The starting design was an antibody Fv directed against a bacterial HicA family toxin from a type II toxin-antitoxin system.

Target sequence: MRMPRDISGSELTKLLNKFGYVSIRQTGSHIRLTTQQNGEHSITIPYHNPLRVGTLSAILADVANHLGFTKDELMRKLFEE

Starting design: VH: QVQLQESGPGLVKPSETLSLTCTVSGFSVDSRALHWVRQAPGKGLEWLGVIYSDGDIYYNTPFTSRLTISVDTSKNQFSLKLSSVTAADTAVYYCAREYVNYLEHWGQGTLVTVSS VL: EIVLTQSPDFQSVTPKEKVTITCRASQSVDNELHWYQQKPDQSPKLLIKHASSLQSGIPSRFSGSGSGTDFTLTINSLEAEDAATYYCQQGESDLYTFGQGTKLEIK

All structures and binding effects described here were computed, not measured. Residues are numbered sequentially along each chain; H: and L: mark the binder's heavy and light chains, and unprefixed residues belong to the target.

The Fv sat mainly over the target's N-terminal loop. The light chain and CDR-H3 gathered around Met1 and Arg2, aspartates in CDR-H2 paired with Arg5, and H:Arg32 reached Asp6 and the helical Glu11. H:Tyr99 and H:Val100 covered nonpolar surface formed by Pro4, Ile7 and Phe79, while CDR-L2 lay against Glu80. Each candidate was made from, and compared with, the best design so far, termed the reference.

## Candidate 1

H:Ser53Leu + H:Asn101Gln + L:Asp94Gln altered a serine grazing Arg5, Asp6 and Pro50, an asparagine hydrogen-bonded to Arg2, and an aspartate salt-bridged to Arg2. For this binder, the combination was predicted to hinder binding severely. No reliable pose emerged, but crowding near Pro50 or poorer pairing with Arg2 could have contributed.

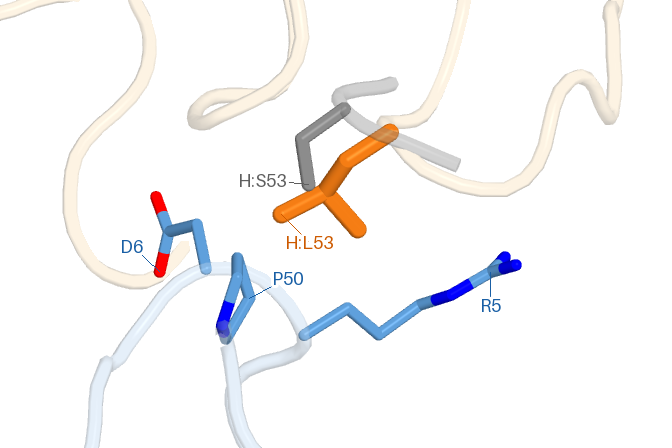
H:Ser53Leu beside Arg5, Asp6 and Pro50, with the old side chain gray, the new one orange and target residues blue. Throughout, dashed lines are the polar contacts of just the one model drawn; the description keeps to bonds found in a majority of the models.

## Candidate 2

H:Tyr99Phe + L:His50Lys changed one ring resting on Ile7 and another lying against Met1 and Glu80. The variant was modelled as a far weaker binder than the reference and could not be placed with confidence. Although lysine might complement Glu80, losing the histidine ring or the tyrosine hydroxyl may have mattered more.

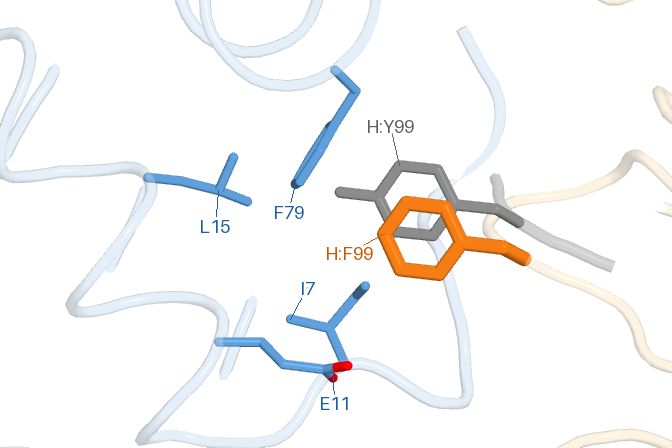
H:Tyr99Phe with Ile7, Glu11, Leu15 and Phe79.

## Candidate 3

L:Glu32Tyr + L:Gly91Ser replaced a glutamate that touched Met1 and hydrogen-bonded to the Arg2 backbone, and a glycine whose own backbone bonded to Arg2. The variant's predicted grip was much looser than before. Its pose was uncertain; added bulk may have left too little room for the target's N-terminus.

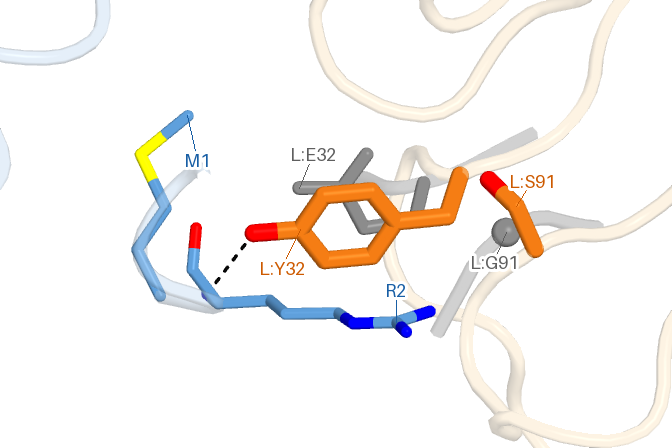
L:Glu32Tyr + L:Gly91Ser with Met1 and Arg2.

## Candidate 4

H:Ser31Glu + H:Ser53Tyr + L:His50Lys exchanged two serines that brushed Asp6 and the histidine against Met1 and Glu80. With these mutations, the binder ended up binding far worse in the prediction, without a dependable pose. Repulsion from Asp6, crowding near Pro50 and loss of the histidine's packing were all possible causes.

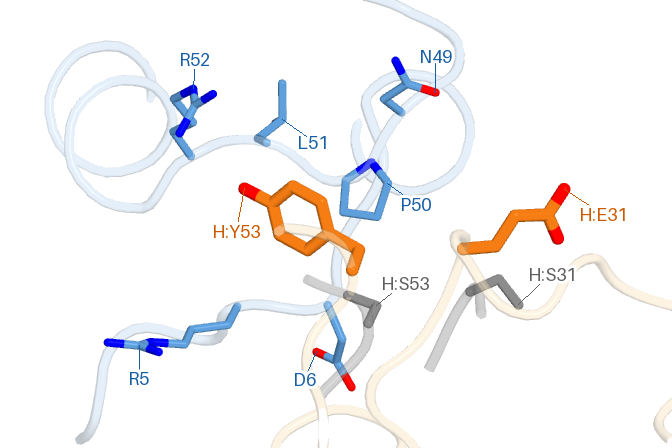
H:Ser31Glu + H:Ser53Tyr with Arg5, Asp6 and the stretch from Asn49 to Arg52.

## Candidate 5

H:Tyr102Arg + L:Glu92Trp replaced a tyrosine lacking any persistent target contact and a glutamate that bonded to Arg2 through its backbone. The pair was predicted to help binding, and this candidate became the reference.

H:Arg102 hydrogen-bonded to the Phe79 backbone, while L:Trp92 kept the backbone bond and added packing against Arg2. Elsewhere, H:Arg32 settled against Asp6 and H:Ser53 against Pro50. Arginine's long reach and tryptophan's broad face, a good partner for a guanidinium group, plausibly extended the interface, although their contributions were not separated.

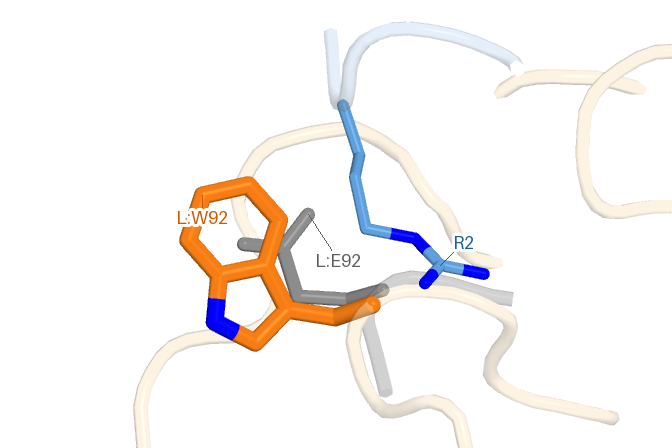
L:Glu92Trp with Arg2.

## Candidate 6

H:Arg102Tyr + L:Gly91Ser reverted the arginine bonded to Phe79 and enlarged the glycine bonded to Arg2. This variant was computed to be a weaker binder than the reference.

H:Tyr102 only skimmed Phe79. L:Ser91 kept its backbone bond, and new bonds joined L:Ser93 to Arg2 and L:His50 to Glu80, but H:Tyr99 left Ile7 and H:Asn101 lost part of its hold on Arg2. Either the missing Phe79 bond or this rearrangement could explain the decline.

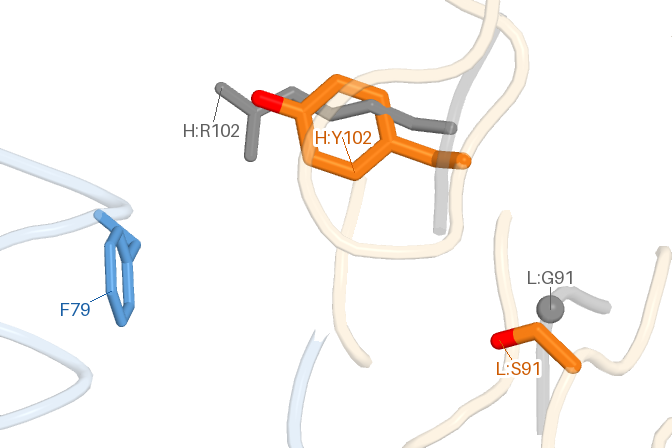
H:Arg102Tyr + L:Gly91Ser, shown with Phe79.

## Candidate 7

H:Arg32His + H:Tyr58Asp + H:Tyr99Trp changed the arginine engaging Asp6 and Glu11, a tyrosine at the edge of Arg5, and the tyrosine on Ile7. The modelled grip was far looser than before, and no clear pose formed. Histidine, shorter and mostly neutral, probably could not preserve the Glu11 salt bridge, and tryptophan may have fitted poorly beside Ile7.

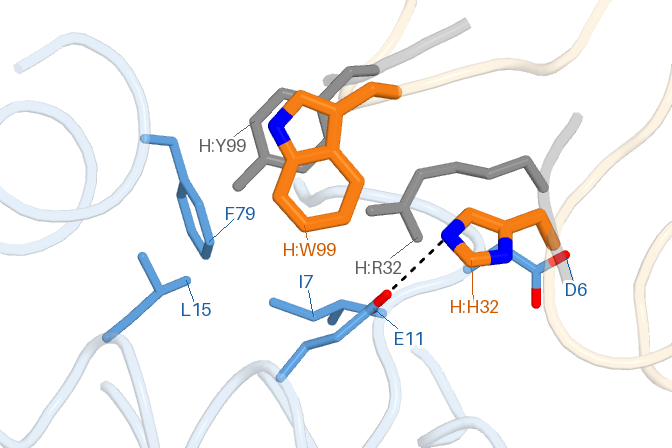
H:Arg32His + H:Tyr99Trp with Asp6, Ile7, Glu11, Leu15 and Phe79.

## Candidate 8

H:Ser53Arg + H:Arg102Tyr + L:Glu32Ile replaced the serine on Pro50, the arginine bonded to Phe79 and the glutamate against Met1 and Arg2. As for this set, the binder was predicted to end up binding much worse. With no trustworthy pose, the causes could only be inferred: excess bulk beside Pro50, or lost hydrogen bonds to the Phe79 and Arg2 backbones.

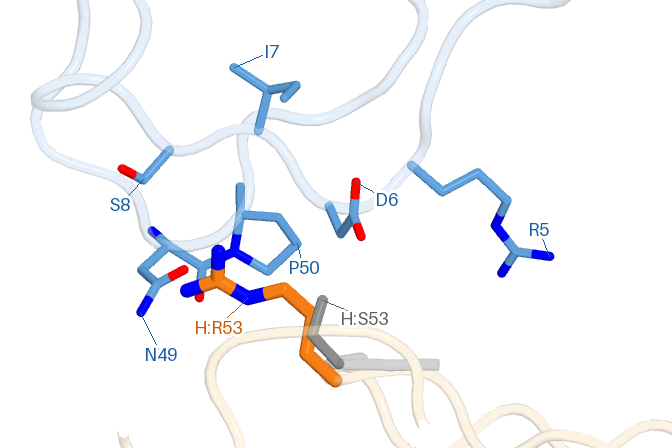
H:Ser53Arg, laid onto the reference's pose, with Arg5 to Ser8, Asn49 and Pro50.

## Candidate 9

H:Asp54Glu + H:Tyr99Phe + L:His50Val altered a salt-bridge partner of Arg5, the ring on Ile7 and the ring against Met1 and Glu80. For this binder, the mutations were expected to hinder binding greatly, and the pose was unresolved. As in candidate 2, H:Tyr99 and L:His50 changed together, suggesting that at least one was hard to replace.

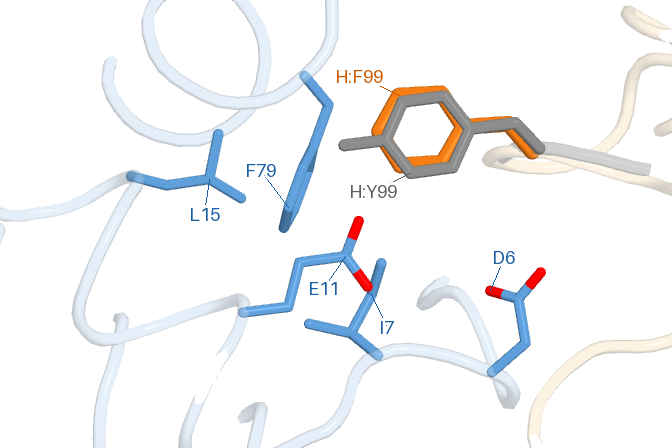
H:Tyr99Phe with Asp6, Ile7, Glu11, Leu15 and Phe79.

## Candidate 10

H:Arg32His + L:Gly91Asp exchanged the arginine spanning Asp6 and Glu11 and the glycine bonded to Arg2. The variant was predicted to be a much weaker binder than the reference, with no convincing placement. An acid near Arg2 might seem attractive, but it may not have fitted there, and the Glu11 salt bridge was probably lost as well.

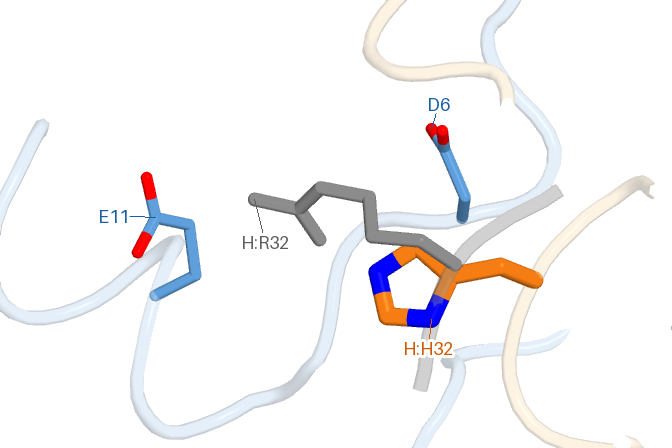
H:Arg32His with Asp6 and Glu11.

## Candidate 11

H:Ala33Ser + H:Ser53Ala + L:Glu32Asp changed an alanine whose backbone bonded to Asp6, the serine on Pro50 and the glutamate against Met1 and Arg2. The computed grip was far tighter than before, and this candidate became the reference.

H:Ala53 nestled against both Asp6 and Pro50, whereas H:Ser33 only grazed Asp6. L:Asp32 kept the Met1 contact and the bond to the Arg2 backbone, although neither it nor H:Asn101 still packed against Arg2. New hydrogen bonds linked H:Tyr52 to Arg2 and L:Asn31 to the Met1 backbone, and H:Asp56 closed against Arg5. The two smaller side chains may have let the target seat more snugly, but no single mutation could be credited.

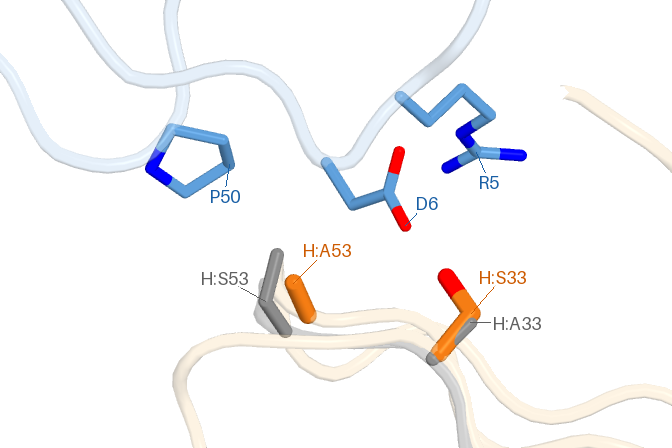
H:Ala33Ser + H:Ser53Ala with Arg5, Asp6 and Pro50.

## Candidate 12

H:Glu98Arg + H:Tyr99Met replaced a glutamate close to the like-charged Asp6 and the tyrosine on Ile7. With this pair, the binder ended up binding far worse in the model.

H:Arg98 nevertheless formed a salt bridge with Asp6, H:Arg97 gained one with Glu11, and H:Met99 still touched Ile7. H:Arg32 and H:Ala53 lost their packing against Asp6, and H:Tyr52 its bond to Arg2. These mixed changes did not readily explain so large a decline.

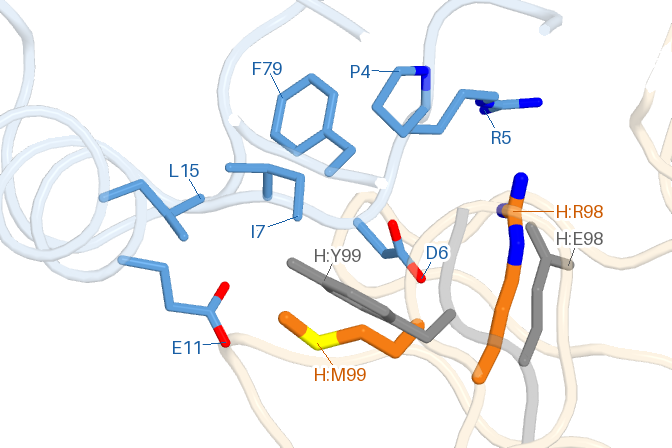
H:Glu98Arg + H:Tyr99Met with Pro4 to Ile7, Glu11, Leu15 and Phe79.

## Candidate 13

L:Ser52Leu + L:Ser93Thr altered a serine hydrogen-bonded to Arg76 and another whose backbone bonded to Arg2. The pair was predicted to be roughly binding-neutral and was not carried forward. L:Leu52 barely reached Arg76, L:Thr93 kept the backbone bond, L:Trp92 gained contact with Met1, and H:Arg32 packed less against Asp6. The Arg76 bond thus appeared dispensable, or its loss was offset.

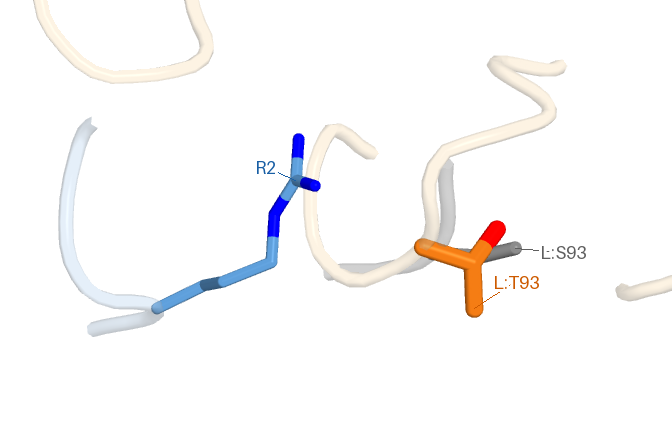
L:Ser93Thr with Arg2.

## Candidate 14

H:Asp56Gly + L:Asp94Arg removed an aspartate paired with Arg5 and another paired with both Arg2 and Arg5. The variant was modelled as a weaker binder than the reference. Neither new residue held a lasting target contact, and the bond from H:Tyr52 to Arg2 was among those lost. The target's arginines probably missed their countercharges and may have repelled L:Arg94.

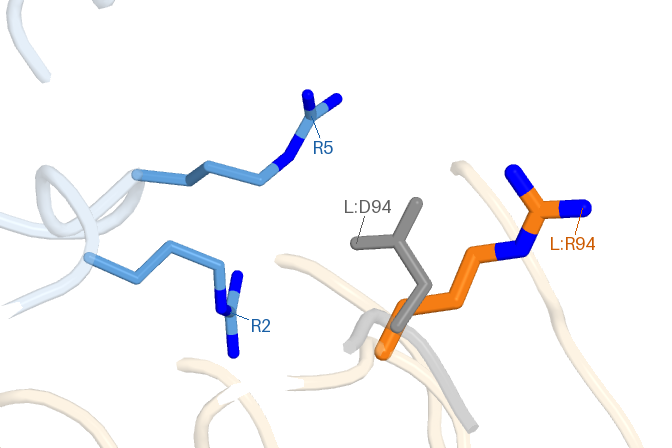
L:Asp94Arg with Arg2 and Arg5.

## Candidate 15

H:Ser31Gly + L:Asp32Ile + L:Gly91Arg changed a serine skirting Asp6 and Asn49, the aspartate holding Met1 and the Arg2 backbone, and the glycine bonded to Arg2. The expected grip was much looser than before, with no reliable pose. Isoleucine's side chain cannot hydrogen-bond, and the added arginine likely brought unwelcome bulk and positive charge beside Arg2.

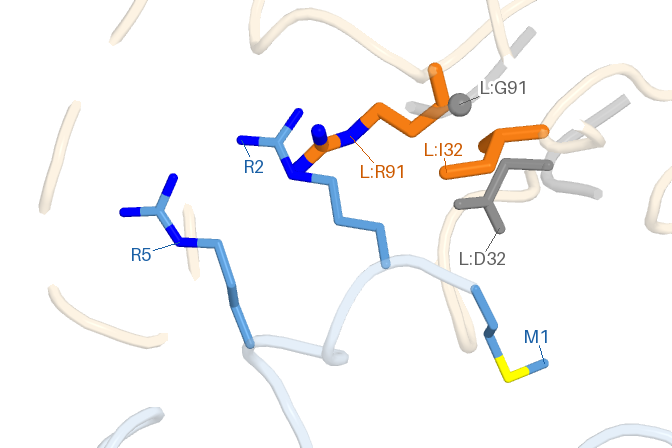
L:Asp32Ile + L:Gly91Arg with Met1, Arg2 and Arg5.

## Candidate 16

H:Asp54Ser + L:Asp94Asn neutralized an aspartate contacting Arg5 and Pro50 and the one bridging Arg2 and Arg5. As for these mutations, the binder was predicted to end up binding worse. H:Ser54 disengaged, and H:Asp56 also lost Arg5. L:Asn94 still hydrogen-bonded to both arginines, suggesting that neutral bonds could not make up for the lost salt bridges.

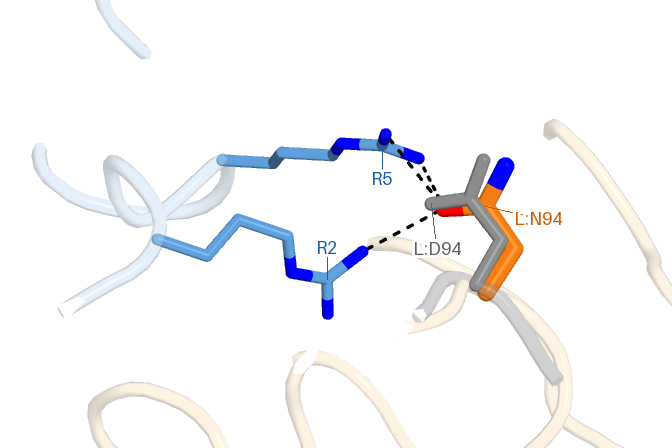
L:Asp94Asn with Arg2 and Arg5.

## Candidate 17

H:Tyr58Trp + L:Ser93Gly replaced a tyrosine in marginal contact with Arg5 and a serine whose backbone bonded to Arg2. For this binder, the pair was computed to hinder binding. H:Trp58 remained marginal and L:Gly93 kept its bond, but L:Trp92 lost its backbone bond to Arg2 while L:Tyr96 gained a bond to that residue. Glycine's flexibility may have unsettled CDR-L3.

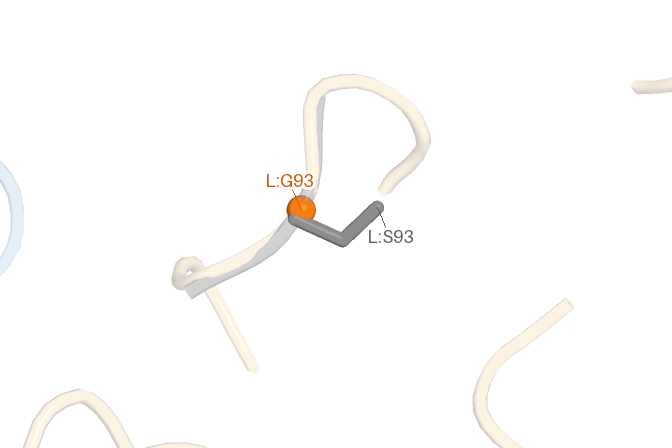
L:Ser93Gly, with no target residue near enough to be drawn.

## Candidate 18

H:Asp56Glu + H:Asn101His + H:Arg102Tyr changed an acid paired with Arg5 and the residues bonded to the Arg2 and Phe79 backbones. The variant was predicted to be a weaker binder than the reference. H:Glu56 retained the salt bridge without the packing, H:His101 leaned on Arg2 without bonding, and H:Tyr102 made no stable contact. Losing the bonds to the target's backbone was a plausible cause.

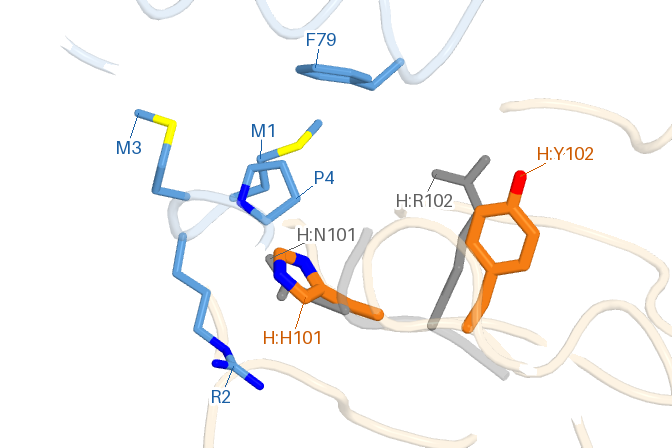
H:Asn101His + H:Arg102Tyr with Met1 to Pro4 and Phe79.

## Final design and target preferences

Candidate 11 was the best design overall, with predicted binding far stronger than at the start. It carried H:Ala33Ser + H:Ser53Ala + H:Tyr102Arg + L:Glu32Asp + L:Glu92Trp, and its interface was modelled with confidence.

Final design: VH: QVQLQESGPGLVKPSETLSLTCTVSGFSVDSRSLHWVRQAPGKGLEWLGVIYADGDIYYNTPFTSRLTISVDTSKNQFSLKLSSVTAADTAVYYCAREYVNRLEHWGQGTLVTVSS VL: EIVLTQSPDFQSVTPKEKVTITCRASQSVDNDLHWYQQKPDQSPKLLIKHASSLQSGIPSRFSGSGSGTDFTLTINSLEAEDAATYYCQQGWSDLYTFGQGTKLEIK

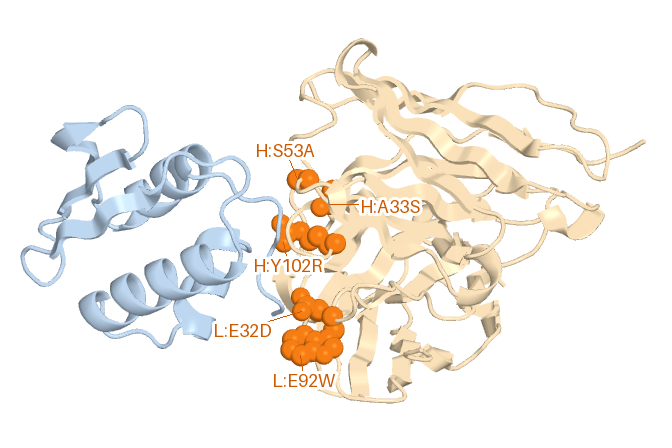
The final complex, with the target pale blue, the binder pale orange and side chains that differ from the start as orange spheres.

The predictions favored a close-fitting, acidic cradle for the target's N-terminal loop. H:Asp54, H:Asp56 and L:Asp94 countered Arg5, with L:Asp94 also pairing with Arg2. That arginine was further held by the aromatic L:Trp92, the CDR-L3 backbone and the short polar side chains of L:Asp32 and H:Asn101. Around this core, the preferred binder used the long reach of H:Arg32 and H:Arg102 for Glu11 and the Phe79 backbone, and kept the rings of H:Tyr99 on Ile7 and L:His50 on Met1 and Glu80. Small residues, H:Ala53 and L:Gly91, suited the apparently tight spots.

The predictions disfavored combinations that enlarged those small residues, removed the acids, made L:Asp32 hydrophobic, or replaced H:Arg32, H:Tyr99 or L:His50. Even a variant with added salt bridges fared poorly. Because mutations were always made in groups, each preference for an individual position remains an inference.